# A nanobody against a single-stranded DNA-binding protein

The target was the single-stranded DNA-binding protein of *Adonisia turfae*, possibly just one domain of it: MMNQPNKRTHLIATNNTVILIGNLGDDPKTYVKNGNIFVRLSLATTDSYKDAETGAWMKRKPIWHTVFINSKSVQEYALRFKKGDRIKVTASMSYRRSTISAKGYAQTFTEAVITASRIEDASIPKAQNDAQDIA

The starting nanobody was: EVQLVESGGGLVQAGGSLRLFCAASGFTFSNSFMAWLRQAPGKRREWVALITSGGNKYYADSVKDRFTISRDNAKNTVSLQMNSLKPEDTAIYFCARLDDGGIDLWGQGTQVTVSS

Here is the predicted structure of the unmutated complex.
């Protein structure tokens, strides 16, 4: 039996990894483009800090991320989650560009795109959630 | 059939307001960048406002703070709220869809006329 190289041991000269852990703002949304199925997530990440005077953990305003899922297997797993569920997203960053051109000028519009390669359940078990009664 | 249909145009007095609508059909609307462009008589078509698939909004300097672009992904519509209208805003307004290569679908346009 011939050993094949494991592409996970292949060194990559660059890195393009985004990791987000947070709560879904809505159930995953499925849509179809040109016969292909895509899934979109709305994910809130909420930073915390410890108040230097009181020692209490405080929350910052949530940051909302749009996450796309193109892989069929990742889509199927993601669709089992619901609004409010806590997940970990491993993704890559890219930029969708579009240009409106006219004679003598062009205007370019850019949107950051977060595309998930992996979704994991990051829920906090109820027996261990004494500090996480919210979310 | 893939199409965009504008409505809501008309005659309005300077300083007034008007809301345009664009109904989309035949494609996955929520994944599209959508834009409004306009063409005044004798002038080139110019970009007015754009909304990305993620909801980010962009405006030409001439309409900034007066116009608001919005999308409703459940109804497959894009709208343009136009406040504080000026005679210079008189034009045919077009809804357009954008992909990575630029505009790939146009509506037929709706006339907006702003009287002094």
């Amino acid at each position: 039996m011939m050993n094949q190289p494991n592409k996970r041991t292949h060194l990559i000269a660059t890195n393009n990894t985004v990791i987000l852990i947070g709560n879904l703002g809505d159930d995953p949304k499925t849509y179809v483009k040109n016969g292909n199925i895509f899934v979109r997530l709305s994910l809130a990440t909420t930073d915390s800090y410890k108040d230097a005077e009181t020692g209490a953990w405080m929350k910052r305003k949530p940051i909302w991320h749009t996450v796309f899922i193109n892989s069929k297997s990742v889509q199927e797993y993601a669709l089992r989650f619901k609004k409010g569920d806590r997940i970990k997203v491993t993704a890559s960053m890219s930029y969708r560009r579009s240009t409106i051109s006219a004679k003598g000028y062009a205007q370019t519009f850019t949107e950051a795109v977060i595309t998930a390669s992996r979704i994991e359940d990051a829920s906090i078990p109820k027996a261990q959630n004494d500090a996480q009664d919210i979310a | 059939e893939v199409q965009l249909v504008e409505s809501g145009g008309g005659l309005v007095q300077a300083g007034g307001s008007l809301r345009l609508f664009c109904a989309a059909s035949g494609f996955t609307f929520s994944n599209s960048f959508m834009a409004w462009l306009r063409q005044a008589p004798g002038k080139r078509r110019e970009w007015v406002a754009l909304i990305t698939s993620g909801g980010n909004k962009y405006y030409a300097d001439s309409v900034k703070d007066r116009f608001t672009i919005s999308r409703d992904n459940a109804k497959n519509t894009v709208s343009l709220q136009m406040n504080s209208l000026k005679p210079e805003d008189t034009a045919i307004y077009f809804c357009a869809r954008l992909d990575d290569g630029g505009i790939d679908l146009w509506g037929q346009g709706t006339q907006v006329t702003v009287s002094s």

The site lay almost entirely on the target's β-strands, which presented a mixture of aromatic, aliphatic, polar and charged side chains. Residues are numbered sequentially along each chain, not by an antibody scheme. All structures and binding effects here came from calculation, not experiment.

Each candidate was made from the baseline, the best design up to that point, and compared with it. The first baseline, the starting nanobody, could not be placed reliably on the target.

## CDR1 and CDR3 against the strands

The CDR1 mutation p.Ser30Phe increased predicted affinity and entered the baseline. The nanobody now took a defined position, with Phe30 resting against target Tyr31 and Arg40 and its backbone hydrogen-bonded to Arg40. The ring probably supplied a broad contact surface that serine lacked.

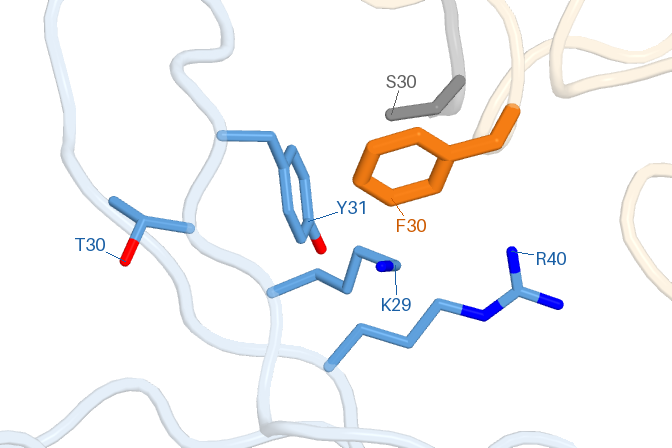
The p.Ser30Phe site near target Tyr31 and Arg40, with the old side chain gray, the new one orange and target residues blue. In every panel, a dashed line is a polar contact in that particular model; some don't hold up in repeat predictions, and the text doesn't count them.

In CDR3, p.Leu98Asn was strongly disfavored by the calculation. The leucine had lain against target Ser98 and Ile100, whereas the asparagine variant had no reliable placement. A polar amide was presumably a poor partner for the target's isoleucine.

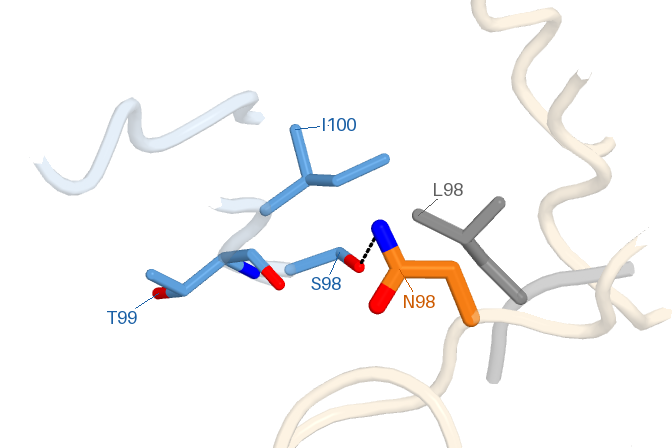
Binder p.Leu98Asn beside target Ser98, Thr99 and Ile100.

## CDR2 around target Glu111

With p.Gly54Arg, predicted affinity fell sharply. The glycine's backbone had hydrogen-bonded to target Glu111, and with arginine the binding mode became uncertain. Despite the attractive charge pairing, there may have been too little room for a side chain.

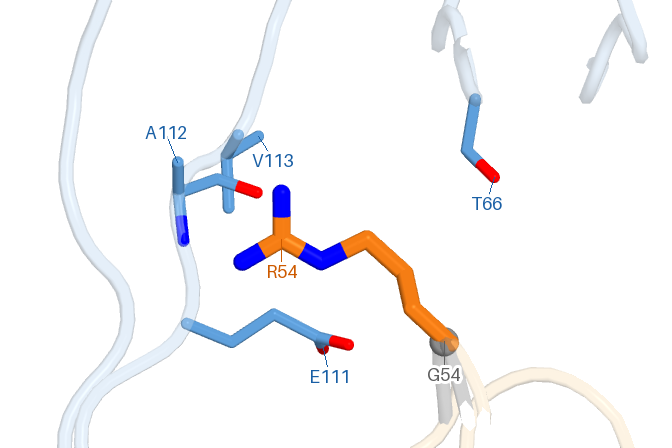
Binder p.Gly54Arg, laid onto the baseline's pose, near target Thr66 and Glu111.

The neighboring mutation p.Ser53Phe came out ahead in the prediction and was kept. Serine's hydrogen bonds to target Arg96 and Glu111 gave way to ring contacts with Thr66, Phe68, Glu111 and Val113, plus a backbone hydrogen bond to Arg40. Covering this partly nonpolar patch apparently outweighed the lost bonds.

Elsewhere, binder Phe30 reached target Phe38, binder Asn56 hydrogen-bonded to Glu111, and binder Asp100 formed a salt bridge with Arg96. Binder Thr28 lost its hydrogen bond to the backbone of target Val32.

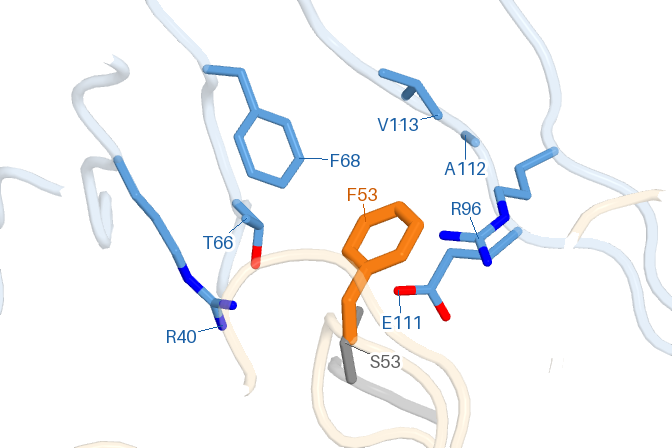
Binder p.Ser53Phe among target Arg40, Thr66, Phe68, Arg96, Glu111 and Val113.

## CDR3 and the flanks of CDR2

The CDR3 candidate p.Asp100Ile finished far behind in the prediction. The salt bridge to target Arg96 was replaced by no lasting contact. Binder Asp99 took over that bridge but lost its backbone hydrogen bond to target Ser98, and framework Arg44 lost its bond to the backbone of target Lys103. Moving the charge pair evidently did not compensate.

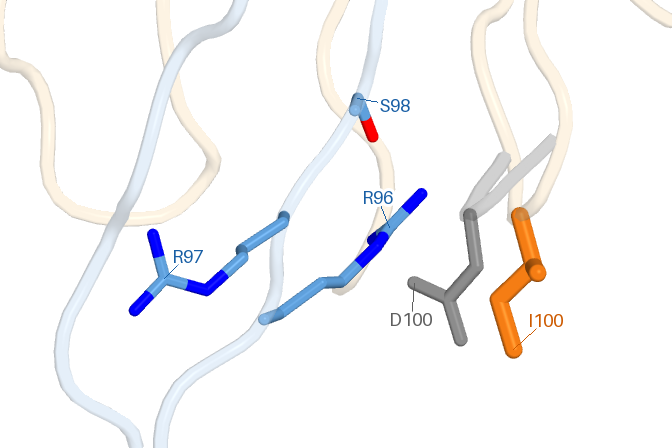
Binder p.Asp100Ile near target Arg96, Arg97 and Ser98.

Combining p.Leu50Tyr in CDR2 with p.Asp100Trp greatly decreased predicted affinity. Leu50 had touched target Phe109 and Asp100 had paired with target Arg96, but the double mutant had no dependable docking position. Either mutation could have been responsible.

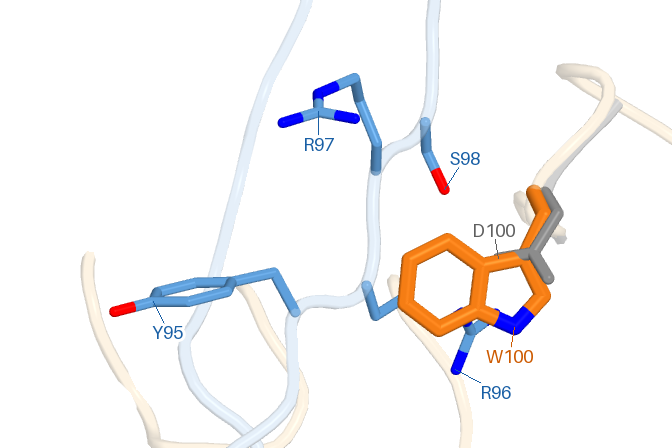
Binder p.Asp100Trp, laid onto the baseline's pose, near target Arg96 and Ser98.

On its own, p.Leu50Tyr was also heavily disfavored by the calculation. It was enough to leave the complex undefined, so the tryptophan's separate effect remained unknown. The space beside target Phe109 seemed to suit leucine better than a longer, rigid phenol.

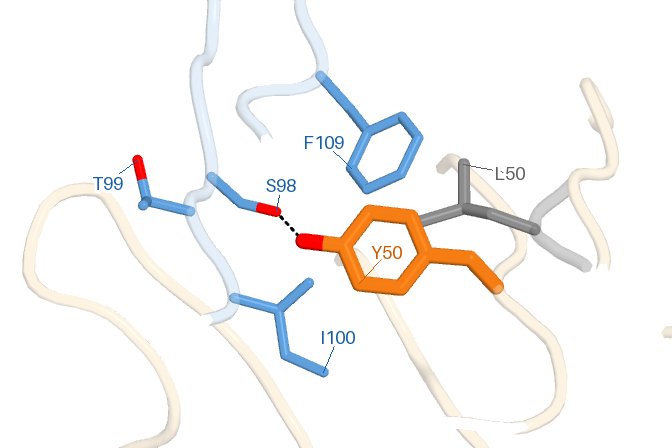
Binder p.Leu50Tyr beside target Ile100 and Phe109.

Predicted affinity dropped steeply with p.Gly55Lys in CDR2. Glycine had only grazed target Glu111, and lysine found no stable partner. Binder Asn31 traded contact with target Phe68 for Tyr31, binder Phe30 left target Phe38, and framework Arg44 lost its bond to target Lys103. These distant changes suggested that glycine helped shape the loop and seat the nanobody.

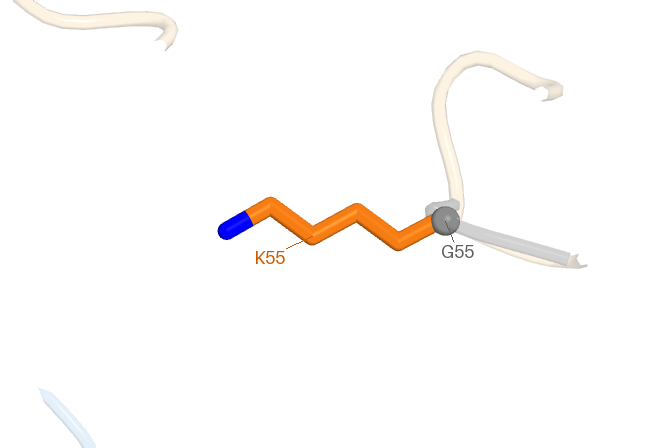
Binder p.Gly55Lys, with no target residue close enough to be drawn.

Back in CDR3, p.Asp99Tyr came out behind in the prediction. Tyrosine leaned on target Lys33 and hydrogen-bonded to it, but the backbone bond from this position to target Ser98 disappeared. That main-chain link may have been worth more than the new contacts.

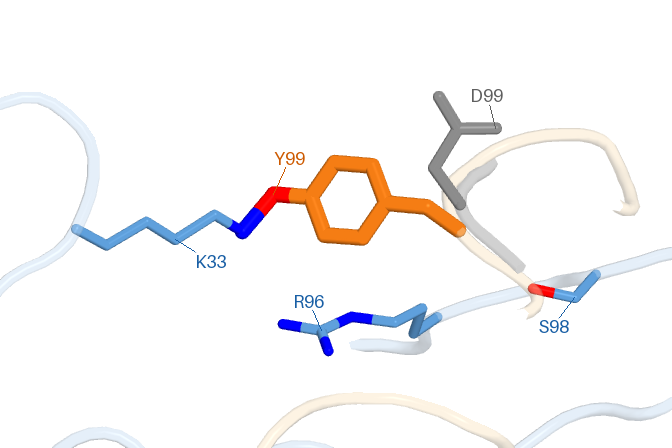
Binder p.Asp99Tyr near target Lys33, Arg96 and Ser98.

The CDR2 mutation p.Tyr58Ala caused a large decrease in predicted affinity. The tyrosine had met target Phe109, and with alanine no convincing complex emerged. A methyl group probably could not replace the contact between rings.

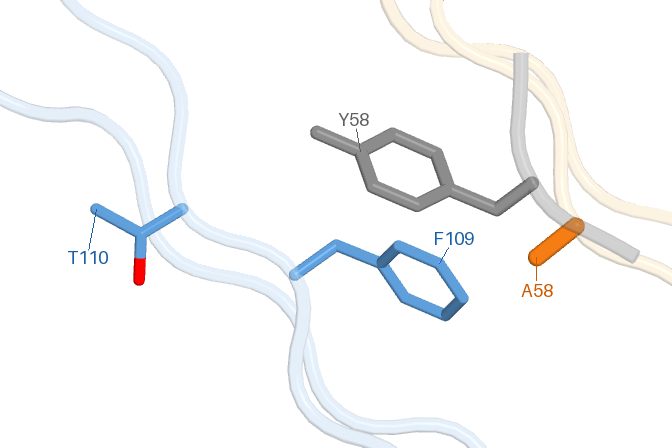
Binder p.Tyr58Ala beside target Phe109 and Thr110.

Together, p.Thr52Tyr and p.Phe53Tyr fell far behind in the prediction. Thr52 had touched and hydrogen-bonded to target Glu111, while Phe53 had covered the patch around target Phe68 and Val113. The variant could not be positioned with confidence. Crowding at 52 or a buried hydroxyl at 53 was plausible, but neither was tested alone.

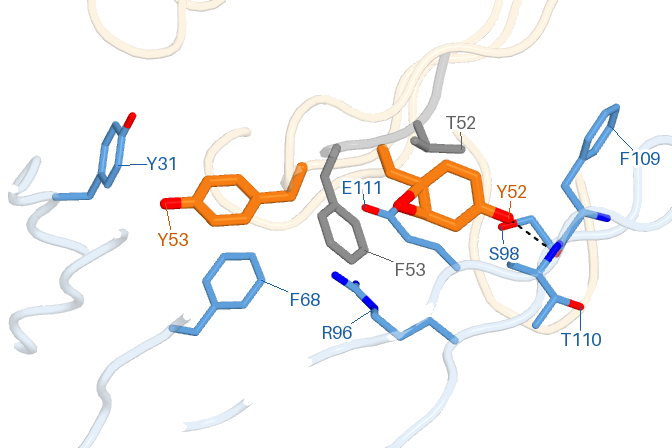
Binder p.Thr52Tyr and p.Phe53Tyr near target Phe68, Arg96, Phe109 and Glu111.

## CDR1 and its neighboring loops

The calculation strongly disfavored the pair p.Phe30Ser and p.Phe33Asn. Phe30 had contacted target Tyr31, Phe38 and Phe68, and Phe33 had spanned target Arg96, Ser98, Phe109 and Glu111. With both rings replaced by small polar groups, the defined binding mode vanished, probably through lost packing, though the blame could not be divided.

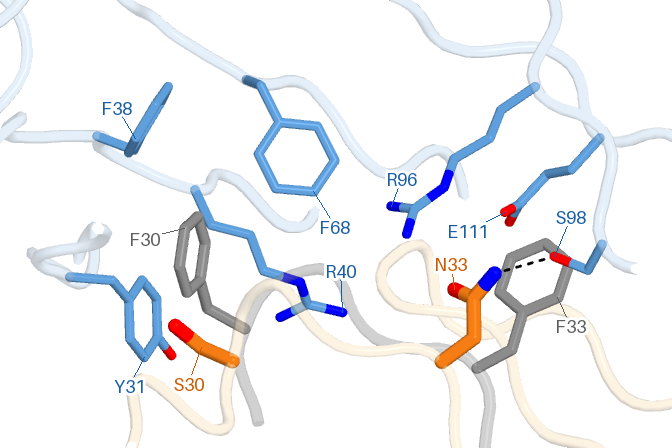
Binder p.Phe30Ser and p.Phe33Asn near target Tyr31, Phe38, Phe68, Arg96 and Glu111.

Predicted affinity rose with p.Ser32Asp, which was carried forward. Serine had brushed target Arg96, and aspartate made only marginal contact with Arg96 and Lys33. The contacts explained little, although a negative charge near these basic residues may have helped.

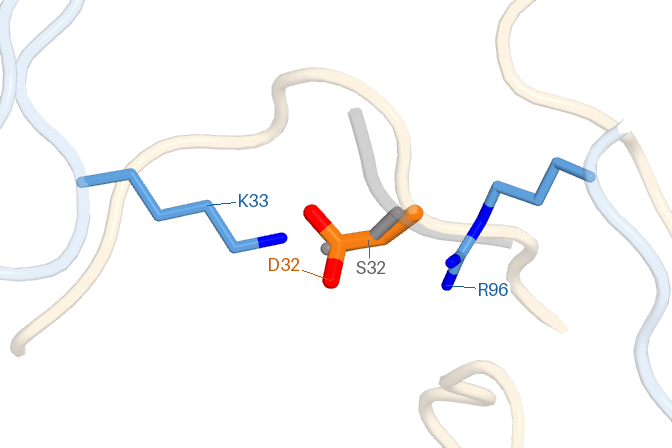
Binder p.Ser32Asp near target Lys33 and Arg96.

The candidate p.Phe33Ile ended well behind in the prediction, with no trustworthy placement. Isoleucine preserved hydrophobicity, but its branched shape apparently could not reproduce the flat ring's fit among target Arg96, Ser98, Phe109 and Glu111.

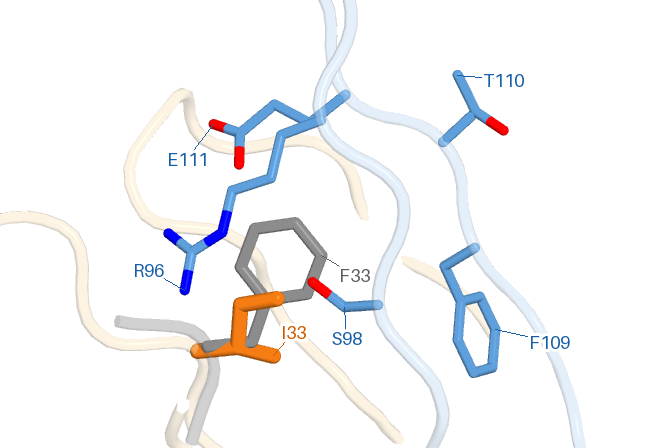
Binder p.Phe33Ile near target Arg96, Ser98, Phe109 and Glu111.

Pairing p.Thr28Ala in CDR1 with p.Asp99Asn in CDR3 was favored by the calculation, and both joined the baseline. Position 28 exchanged contact with target Tyr31 for a backbone hydrogen bond to Lys33. Asn99, unlike the earlier tyrosine, retained the backbone bond to target Ser98. Binder Phe30 gained contact with target Lys33, while binder Phe53 left target Thr66. Neither mutation could be credited separately.

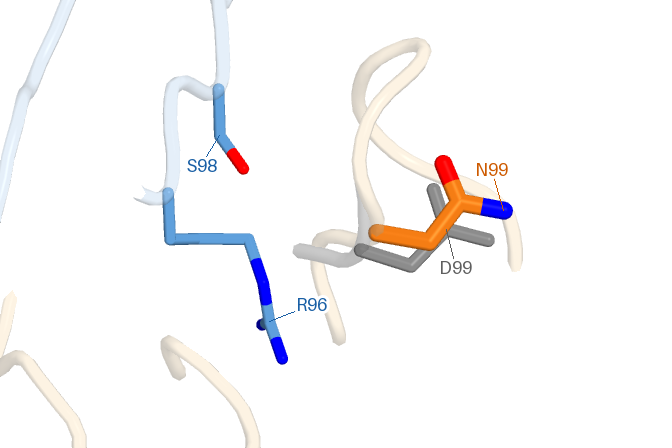
Binder p.Asp99Asn near target Arg96 and Ser98.

In CDR2, p.Gly54Asn lowered predicted affinity. In place of glycine's backbone bond to target Glu111, asparagine touched Glu111 and hydrogen-bonded to both it and Thr66. However, binder Ile103 lost contact with target Ile100. As with arginine, a side chain here may have disturbed the wider fit.

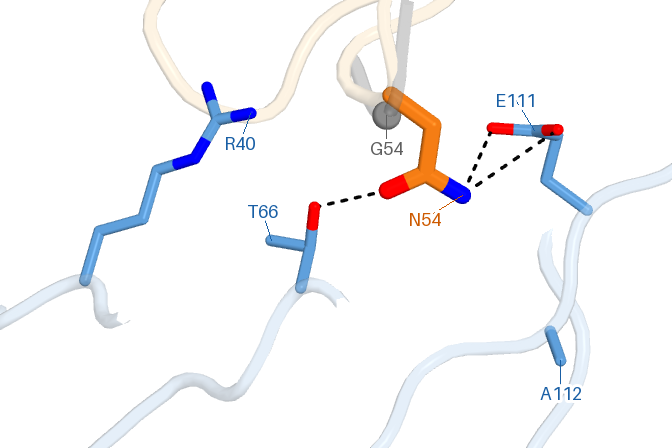
Binder p.Gly54Asn near target Arg40, Thr66 and Glu111.

The CDR1 mutation p.Asn31Trp was disfavored by the calculation. Tryptophan kept the contact with target Phe68 and the backbone bond to Arg96, and it reached Val113. It gave up asparagine's hydrogen bond to target Lys33, which also lost its backbone bond from binder Ala28 and a salt bridge that binder Asp32 had by then formed. The added surface seemingly did not repay the loss of this polar network.

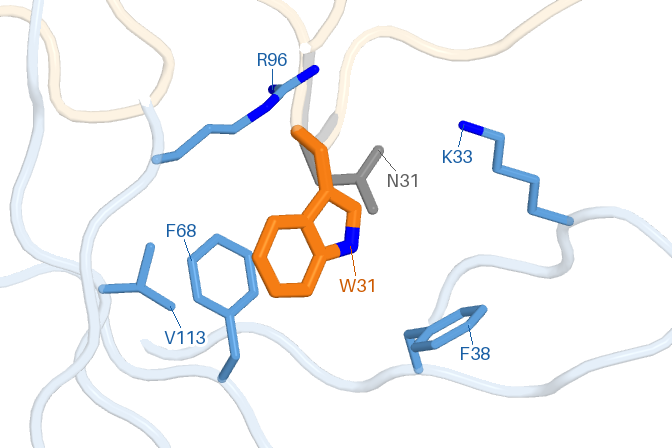
Binder p.Asn31Trp near target Lys33, Phe68, Arg96 and Val113.

## The assembled interface

The best design carried p.Thr28Ala, p.Ser30Phe, p.Ser32Asp, p.Ser53Phe and p.Asp99Asn. It came out far ahead of the start in the prediction, with a confidently modelled interface.

Its sequence was: EVQLVESGGGLVQAGGSLRLFCAASGFAFFNDFMAWLRQAPGKRREWVALITFGGNKYYADSVKDRFTISRDNAKNTVSLQMNSLKPEDTAIYFCARLNDGGIDLWGQGTQVTVSS

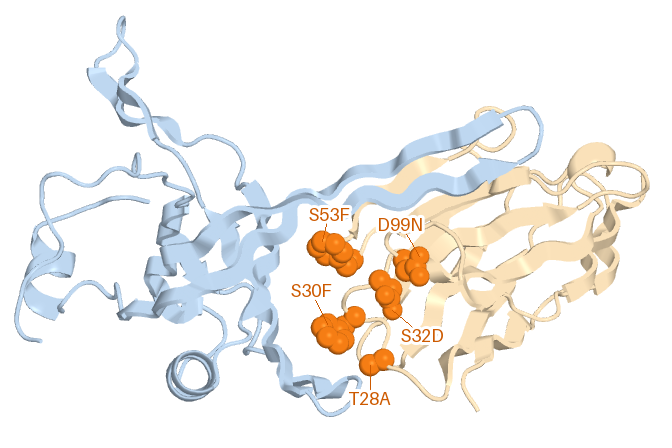
The final complex, with the target pale blue, the binder pale orange and side chains that differ from the start as orange spheres.

## What this target wants from a binder

The predictions favored phenylalanine at three binder positions: 30 against target Tyr31, Phe38 and Phe68; 53 against Phe68 and Val113; and 33 between Arg96 and Phe109. They also favored keeping binder Leu50 and Tyr58 on target Phe109, and binder Leu98 on target Ile100. In the model, framework Trp47 touched both of those target residues.

Around this core, the calculation preferred compact polar partners. Binder Asn31 and Asp32 engaged target Lys33, binder Asp100 paired with Arg96, and binder Thr52, Gly54 and Asn56 hydrogen-bonded to Glu111. Backbone bonds from binder Ala28 and Asn99 completed the network.

The predictions argued against replacing binder Gly54 or Gly55, putting large aromatics at 31, 50 or 99, shrinking the rings at 33 or 58, making 98 polar, or exchanging the acid at 100 for a hydrophobe. New local contacts tended not to pay when established ones were lost.